A nanobody against a cytoplasmic protein from Thermotogae

The target was a cytoplasmic protein from Thermotogae, or possibly one domain of it. Its binding site was a largely helical surface, bordered by a short strand and loops, with aliphatic and aromatic side chains lying among charged ones.

Target sequence: MERVIVTIEASMEGTVDNFLLMRHRDVEYLKEALVTDDFERMMEIVKNLNNEGRCCGFDFIASIGTKLFAAASEKNKLAAEICVDLFSWYMTRIRTEVFGE

Starting nanobody: QVQLVESGGGLVQAGGSLRLSCAASGSISDVGVMGWYRQAPGKERELVAAIVNRRNTNYADSVKGRFTISRDNAKNTVYLQMNSLKPEDTAVYYCNFLQFRPSGGSFDEEDYWGKGTPVTVSS

The predicted pose of the binder on its target:
Amino acid sequence: MERVIVTIEASMEGTVDNFLLMRHRDVEYLKEALVTDDFERMMEIVKNLNNEGRCCGFDFIASIGTKLFAAASEKNKLAAEICVDLFSWYMTRIRTEVFGE
Amino acid sequence: QVQLVESGGGLVQAGGSLRLSCAASGSISDVGVMGWYRQAPGKERELVAAIVNRRNTNYADSVKGRFTISRDNAKNTVYLQMNSLKPEDTAVYYCNFLQFRPSGGSFDEEDYWGKGTPVTVSS
């Protein structure tokens, strides 16, 4: 089983932990929005994820946020389901490592 | 680098079945979305079915219950079993692999397409 290792600076550890905690909640809210076809809710959840993901060093999360926003804005449920599946999977595989001494 | 080769298309009568294959070769990641798109003449390409990370299958509403996507990991091959075919299923079917390769705590996104395999369903 392949893990995704994200290397972070020690000074960023608390910020990254909080970021990931919020992303775990986002996945659960996105699953709920999919059940109710609430595309506006999906867009609201991910609207800043491109910038926030890049700023915290999680380009995959940023990319998924961009794709999910686009899918939701088009009301493309199939594309949105795929994005949420990828996001959910990624959140179960992330492992952070602090580099430096 | 990944190469995708589709096969299994052809001419079939309405109500019939076809099984499409997409053989992937090269440097294959376990992380990605393998799927089938189709494009009918004069229409936009549309996603038909996908497997996310070898686990979750997703289908367009128009094909649910009739089409089944599956994957043989040993052969790196994805299949689309198409049953109860209708004339509106007539299209060129494209295999797609959007793979994500680990790179420095993130992923490199790689998008690969096959050349397409035509499917014609006659009434």
């Amino acid at each position: 089983m392949e893990r995704v290792i994200v290397t972070i600076e020690a000074s960023m550890e608390g910020t990254v932990d909080n970021f990931l905690l919020m992303r775990h909640r986002d996945v659960e809210y996105l699953k709920e929005a999919l059940v109710t076809d609430d595309f506006e809710r999906m867009m609201e959840i991910v609207k800043n994820l491109n910038n926030e993901g890049r700023c915290c060093g999680f380009d995959f999360i940023a990319s998924i946020g961009t794709k999910l926003f686009a899918a939701a804005s088009e009301k493309n449920k199939l594309a949105a389901e795929i994005c949420v599946d990828l996001f959910s999977w990624y959140m179960t595989r992330i492992r952070t490592e602090v580099f430096g001494e | 680098q990944v190469q995708l080769v589709e096969s299994g298309g052809g001419l079939v009568q309405a109500g019939g079945s076809l099984r499409l294959s997409c053989a992937a070769s090269g440097s294959i990641s376990d992380v990605g979305v393998m799927g089938w798109y189709r494009q009918a003449p004069g229409k936009e390409r549309e996603l038909v079915a996908a497997i996310v990370n070898r686990r979750n299958t997703n289908y367009a509403d128009s094909v649910k219950g009739r089409f089944t996507i599956s994957r043989d990991n040993a052969k790196n091959t994805v299949y689309l079993q198409m049953n109860s075919l209708k004339p509106e299923d007539t299209a060129v079917y494209y295999c797609n692999f959007l793979q994500f390769r680990p790179s420095g705590g993130s992923f490199d996104e790689e998008d690969y397409w096959g050349k397409g395999t035509p499917v014609t369903v006659s009434s």

Residues are numbered sequentially along each chain, not by an antibody convention. All structures were computed, as was every judgment that an edit strengthened, weakened or maintained binding; nothing was measured.

In the starting model, the nanobody's V31 and N53 rested on the target's W89, while its V33 and V52 covered the target's I82 and L86. From CDR3, F100 and F107 met the target's F60 and nearby hydrophobic residues. Binder residues N56 and N58 hydrogen-bonded to the target's D85. Each variant was made from the working design, the best so far, and compared with it.

The first variant changed N to R at position 56, in CDR2, and left predicted binding about the same. The asparagine had lain against the target's D85 and hydrogen-bonded to it; arginine kept the contact and formed a salt bridge. Exchanging one polar interaction for another with the same partner apparently added little, and N56 stayed.

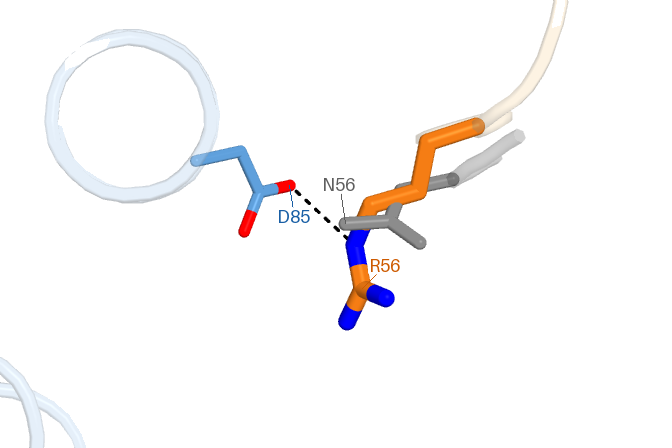
N to R at position 56 beside target D85, with the old side chain gray, the new one orange and target residues blue. Dashes in these pictures mark polar contacts in a single prediction; the text goes by what most predictions agree on, which may be fewer bonds.

Changing Y to F at position 59, also in CDR2, made no appreciable difference to the prediction. Either ring only grazed the target's L78, so the tyrosine hydroxyl seemed to matter little. The edit was not kept.

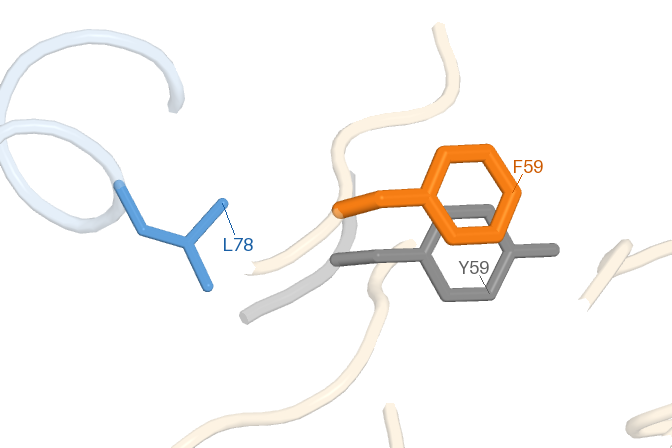
Y to F at position 59, with target L78.

With N to S at position 58, in CDR2, predicted binding held level. Asparagine had leaned on the target's I82 and hydrogen-bonded to D85, whereas the shorter serine merely brushed L78, E81, I82 and D85. The original contacts were probably worth little, but serine offered no advantage and was set aside.

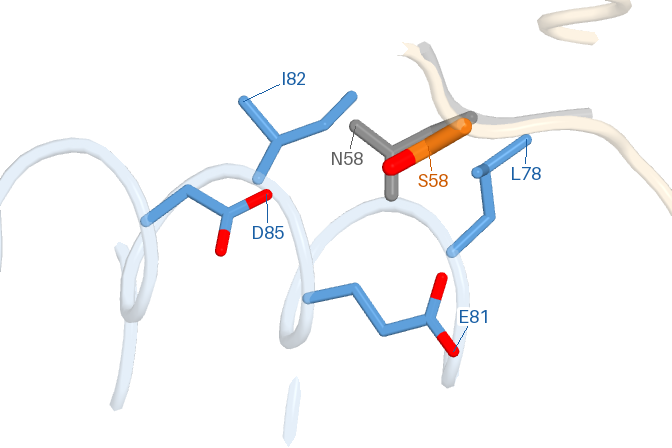
N to S at position 58, with target L78, E81, I82 and D85.

An edit of N to D at position 58 was likewise neutral in the prediction. Aspartate still touched the target's I82, but it gave up the hydrogen bond and placed a negative charge near E81 and D85. The contacts did not explain why this carried no evident penalty. N58 remained.

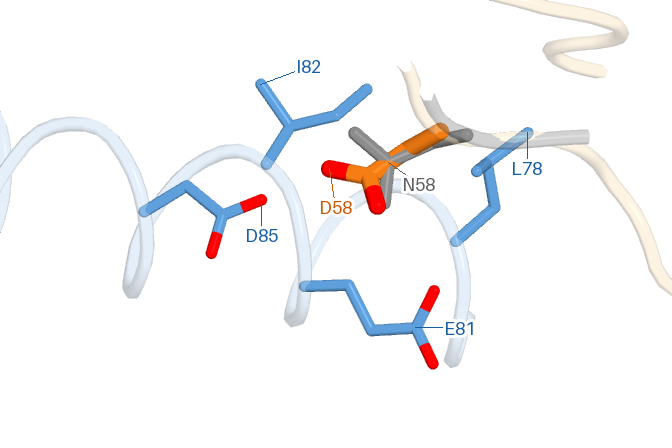
N to D at position 58, with target L78, E81, I82 and D85.

The edit of V to A at position 33, in CDR1, gave neither a predicted gain nor a loss. Valine had reached the target's I82 and L86; alanine reached only I82. The pose shifted, parting the binder's N58 from I82 but also moving its R55 away from the like-charged target R93. These effects may have offset each other, and valine was retained.

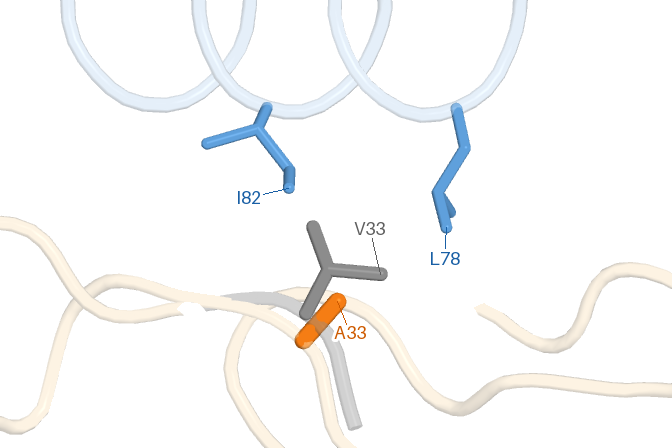
V to A at position 33, with the old binder laid onto the new pose and target L78 and I82 drawn.

Predicted binding was essentially unchanged by D to K at position 30, in CDR1. Aspartate had sat near the target's E2, a potentially repulsive pairing. Lysine removed it but found no lasting partner, and the edit was dropped.

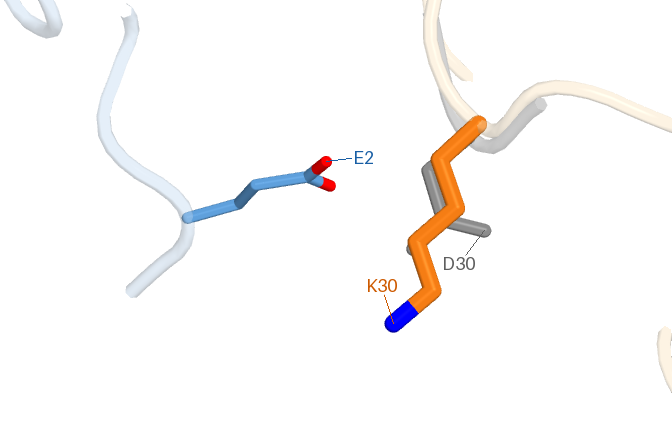
D to K at position 30, with target E2.

Replacing R with K at position 55, in CDR2, also preserved predicted binding. Arginine had been close to the target's R93, while lysine made no persistent contact. That pairing of like charges had apparently cost little, perhaps because water could screen it. The working design was still the starting sequence.

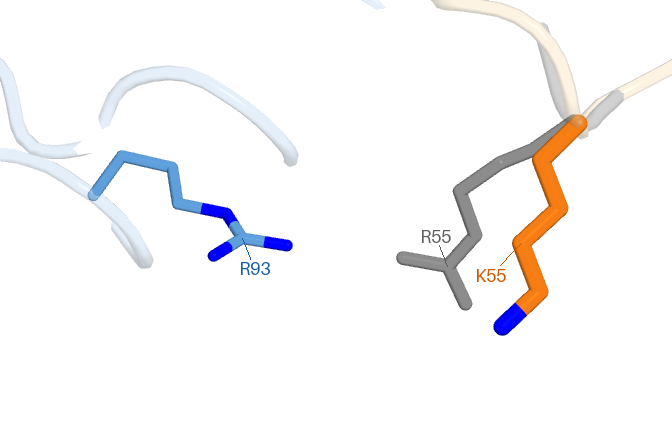
R to K at position 55, with target R93.

Changing N to R at position 58 produced a large predicted gain. Where asparagine had offered a hydrogen bond to the target's D85, arginine formed salt bridges with both E81 and D85 and lay against E81 and I82. These acids are one helical turn apart, a spacing that suits a long side chain ending in a broad, positive guanidinium group. Since serine and aspartate had changed little, the gain probably came from what arginine added: reach and complementary charge together. This variant became the working design.

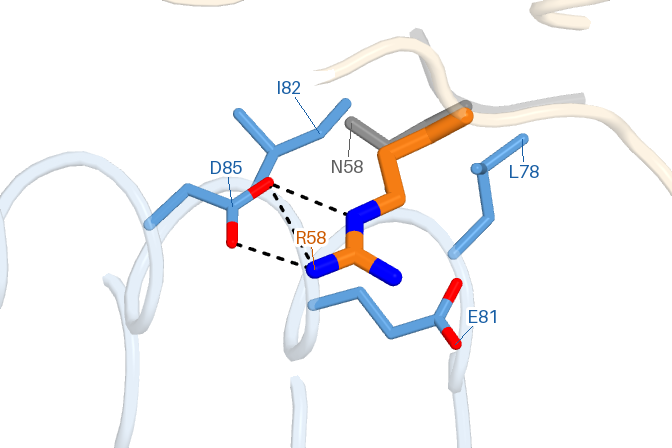
N to R at position 58, with target L78, E81, I82 and D85.

On that background, D to S at position 30 left the prediction where it was. Serine removed the negative charge near the target's E2 and only skimmed that residue. As with lysine, relieving the apparent repulsion brought no benefit, so D30 stayed.

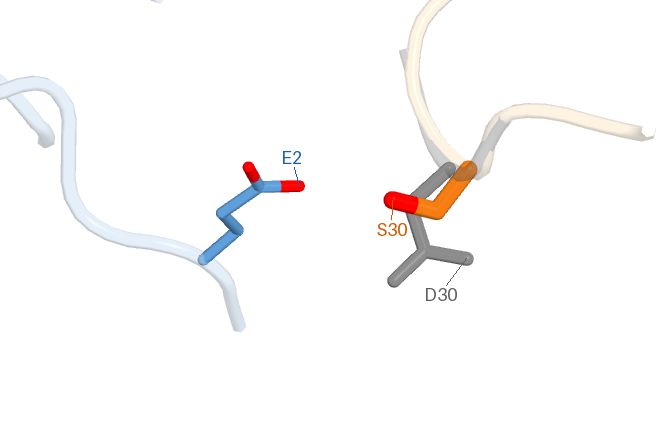
D to S at position 30, with target E2.

A predicted loss followed the edit of N to F at position 53, in CDR2. Asparagine had rested on the target's W89, and phenylalanine touched both W89 and L86. However, the binder's V33 and V52 lost their contacts with L86. The bulky ring seemed to displace existing packing, a cost not repaid when the binder's N56 gained a hydrogen bond to D85 and its D30 left E2. The edit was discarded.

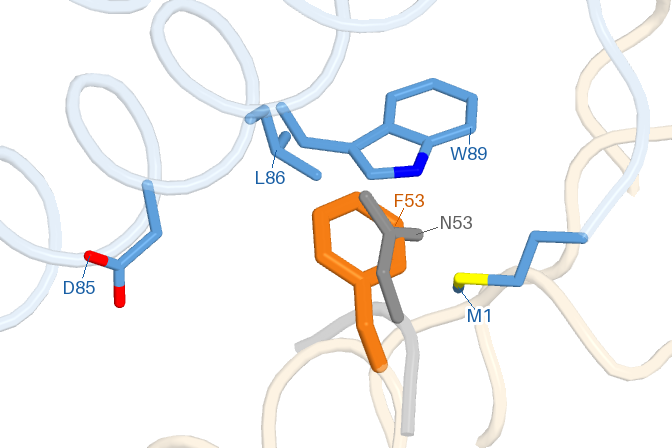
N to F at position 53, with target M1, D85, L86 and W89.

The variant with V to R at position 52, in CDR2, showed a large predicted loss. Valine had fitted against the target's I82, D85 and L86. Arginine formed a salt bridge with D85 and touched W89, but abandoned I82 and L86, and the binder's N53 lost its hold on W89. An ion pair was probably poor compensation for disrupting compact hydrophobic packing. Valine stayed.

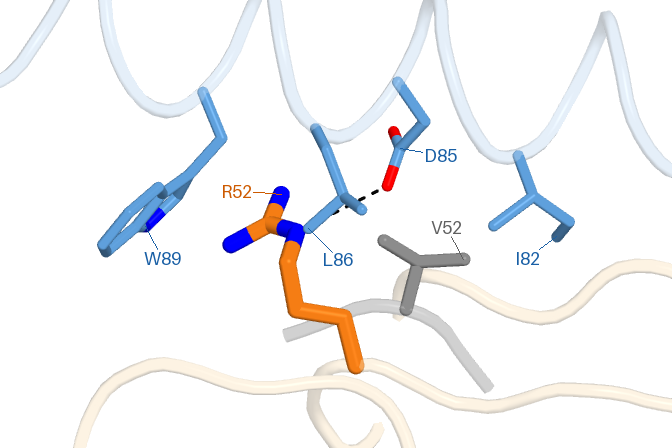
V to R at position 52, with target I82, D85, L86 and W89.

Shortening E to D at position 109, in CDR3, brought a predicted gain. Glutamate had formed a salt bridge with the target's K67, whereas aspartate had no stable target contact. Elsewhere in the loop, P102 gained contact with the target's V4 and W89, and the backbone of G104 hydrogen-bonded to Y90. Meanwhile the binder's S106 left D59, its F107 left V4 and its D30 moved from E2. The benefit was therefore probably indirect, arising from how CDR3 settled on the target. D109 joined R58 in the working design.

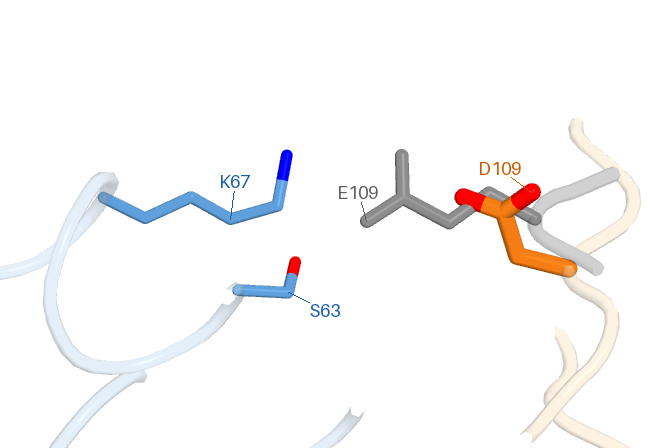
E to D at position 109, with target S63 and K67.

The edit of P to F at position 102, in CDR3, gave a further predicted gain. Proline had touched the target's V4 and W89; phenylalanine kept these and extended to F60 and Y90, a largely aromatic setting well suited to its ring. The binder's S106 gained a hydrogen bond to D59, while the backbones of G104 and G105 lost theirs to Y90 and F60, respectively. Fuller hydrophobic packing plausibly outweighed those losses, although removing proline may also have freed the loop. F102 was carried forward.

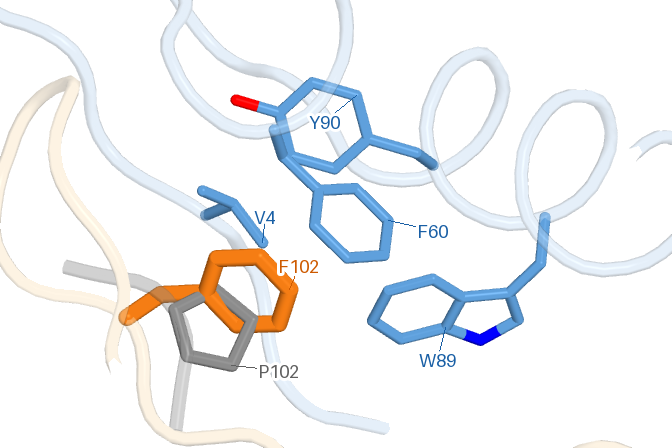
P to F at position 102, with target V4, F60, W89 and Y90.

Changing N to T at position 53 had no notable effect on predicted binding. Threonine lay on the target's W89 as asparagine had. Set beside the phenylalanine result, this suggested that the position accommodated small side chains more readily than a large ring. N53 was retained.

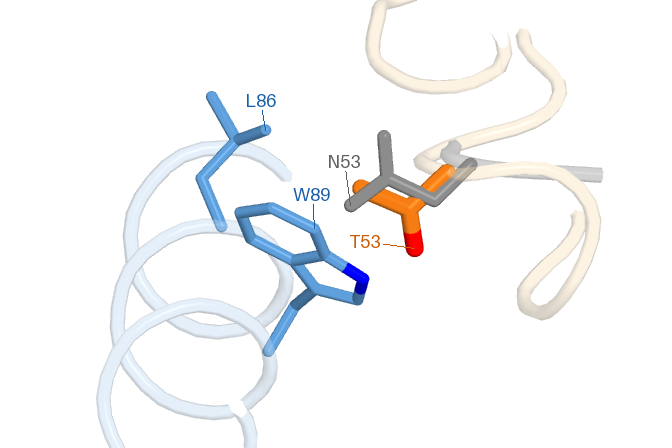
N to T at position 53, with target L86 and W89.

The prediction was similarly indifferent to R to N at position 54, in CDR2. Neither side chain engaged the target consistently, and the edit was not adopted.

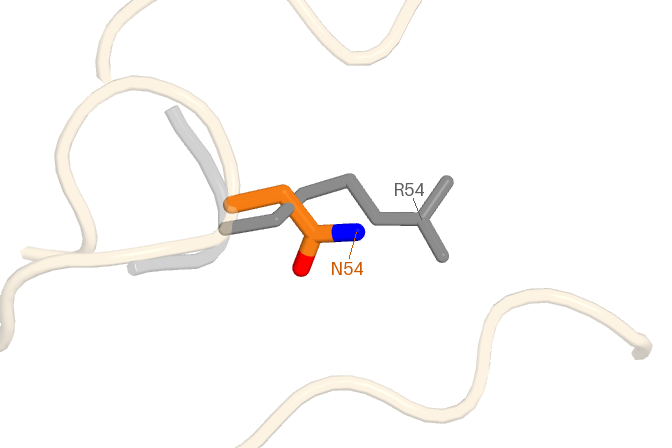
R to N at position 54, with no target residue close enough to be drawn.

Reversing a charge with E to K at position 110, in CDR3, left predicted binding level. Neither residue held a contact with the target, which probably explained the tolerance. The working design kept E110.

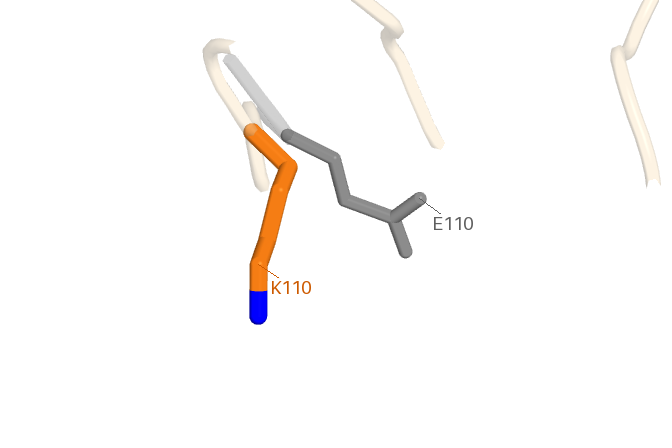
E to K at position 110, with no target residue close enough to be drawn.

The best design overall combined N to R at position 58, E to D at position 109 and P to F at position 102. It showed a large predicted gain over the start, and its interface was modelled with confidence.

Final nanobody: QVQLVESGGGLVQAGGSLRLSCAASGSISDVGVMGWYRQAPGKERELVAAIVNRRNTRYADSVKGRFTISRDNAKNTVYLQMNSLKPEDTAVYYCNFLQFRFSGGSFDDEDYWGKGTPVTVSS

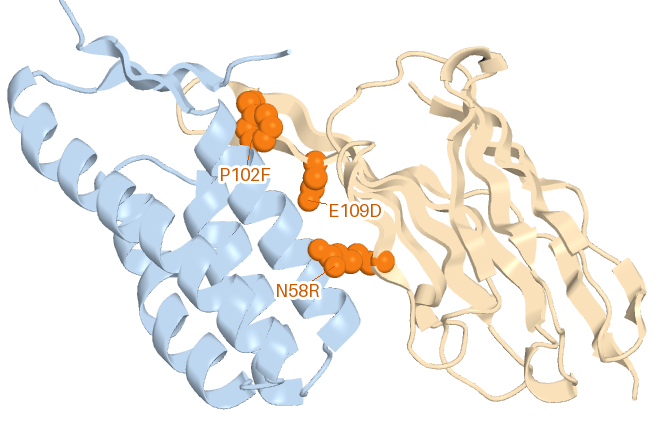
The whole final complex, with the target pale blue, the binder pale orange and the side chains that differ from the start as orange spheres.

For this target, the predictions favored a long, positive side chain at binder position 58, spanning the target's E81 and D85, and an aromatic ring at 102, set among V4, F60, W89 and Y90. They favored aspartate over glutamate at 109, apparently for its effect on CDR3. Compact residues suited the neighboring surface: valine at 52 against I82 and L86, valine or alanine at 33, and asparagine or threonine at 53 against W89. The binder's V31, L47, F100 and F107 supplied further hydrophobic contacts, though they were never varied.

The edits to avoid were a long, charged residue at 52 and a bulky ring at 53, each of which made a new contact at the expense of existing packing. Relieving like charges at 30 and 55, adding a salt bridge at 56 and altering the peripheral positions 54, 59 and 110 offered no predicted benefit.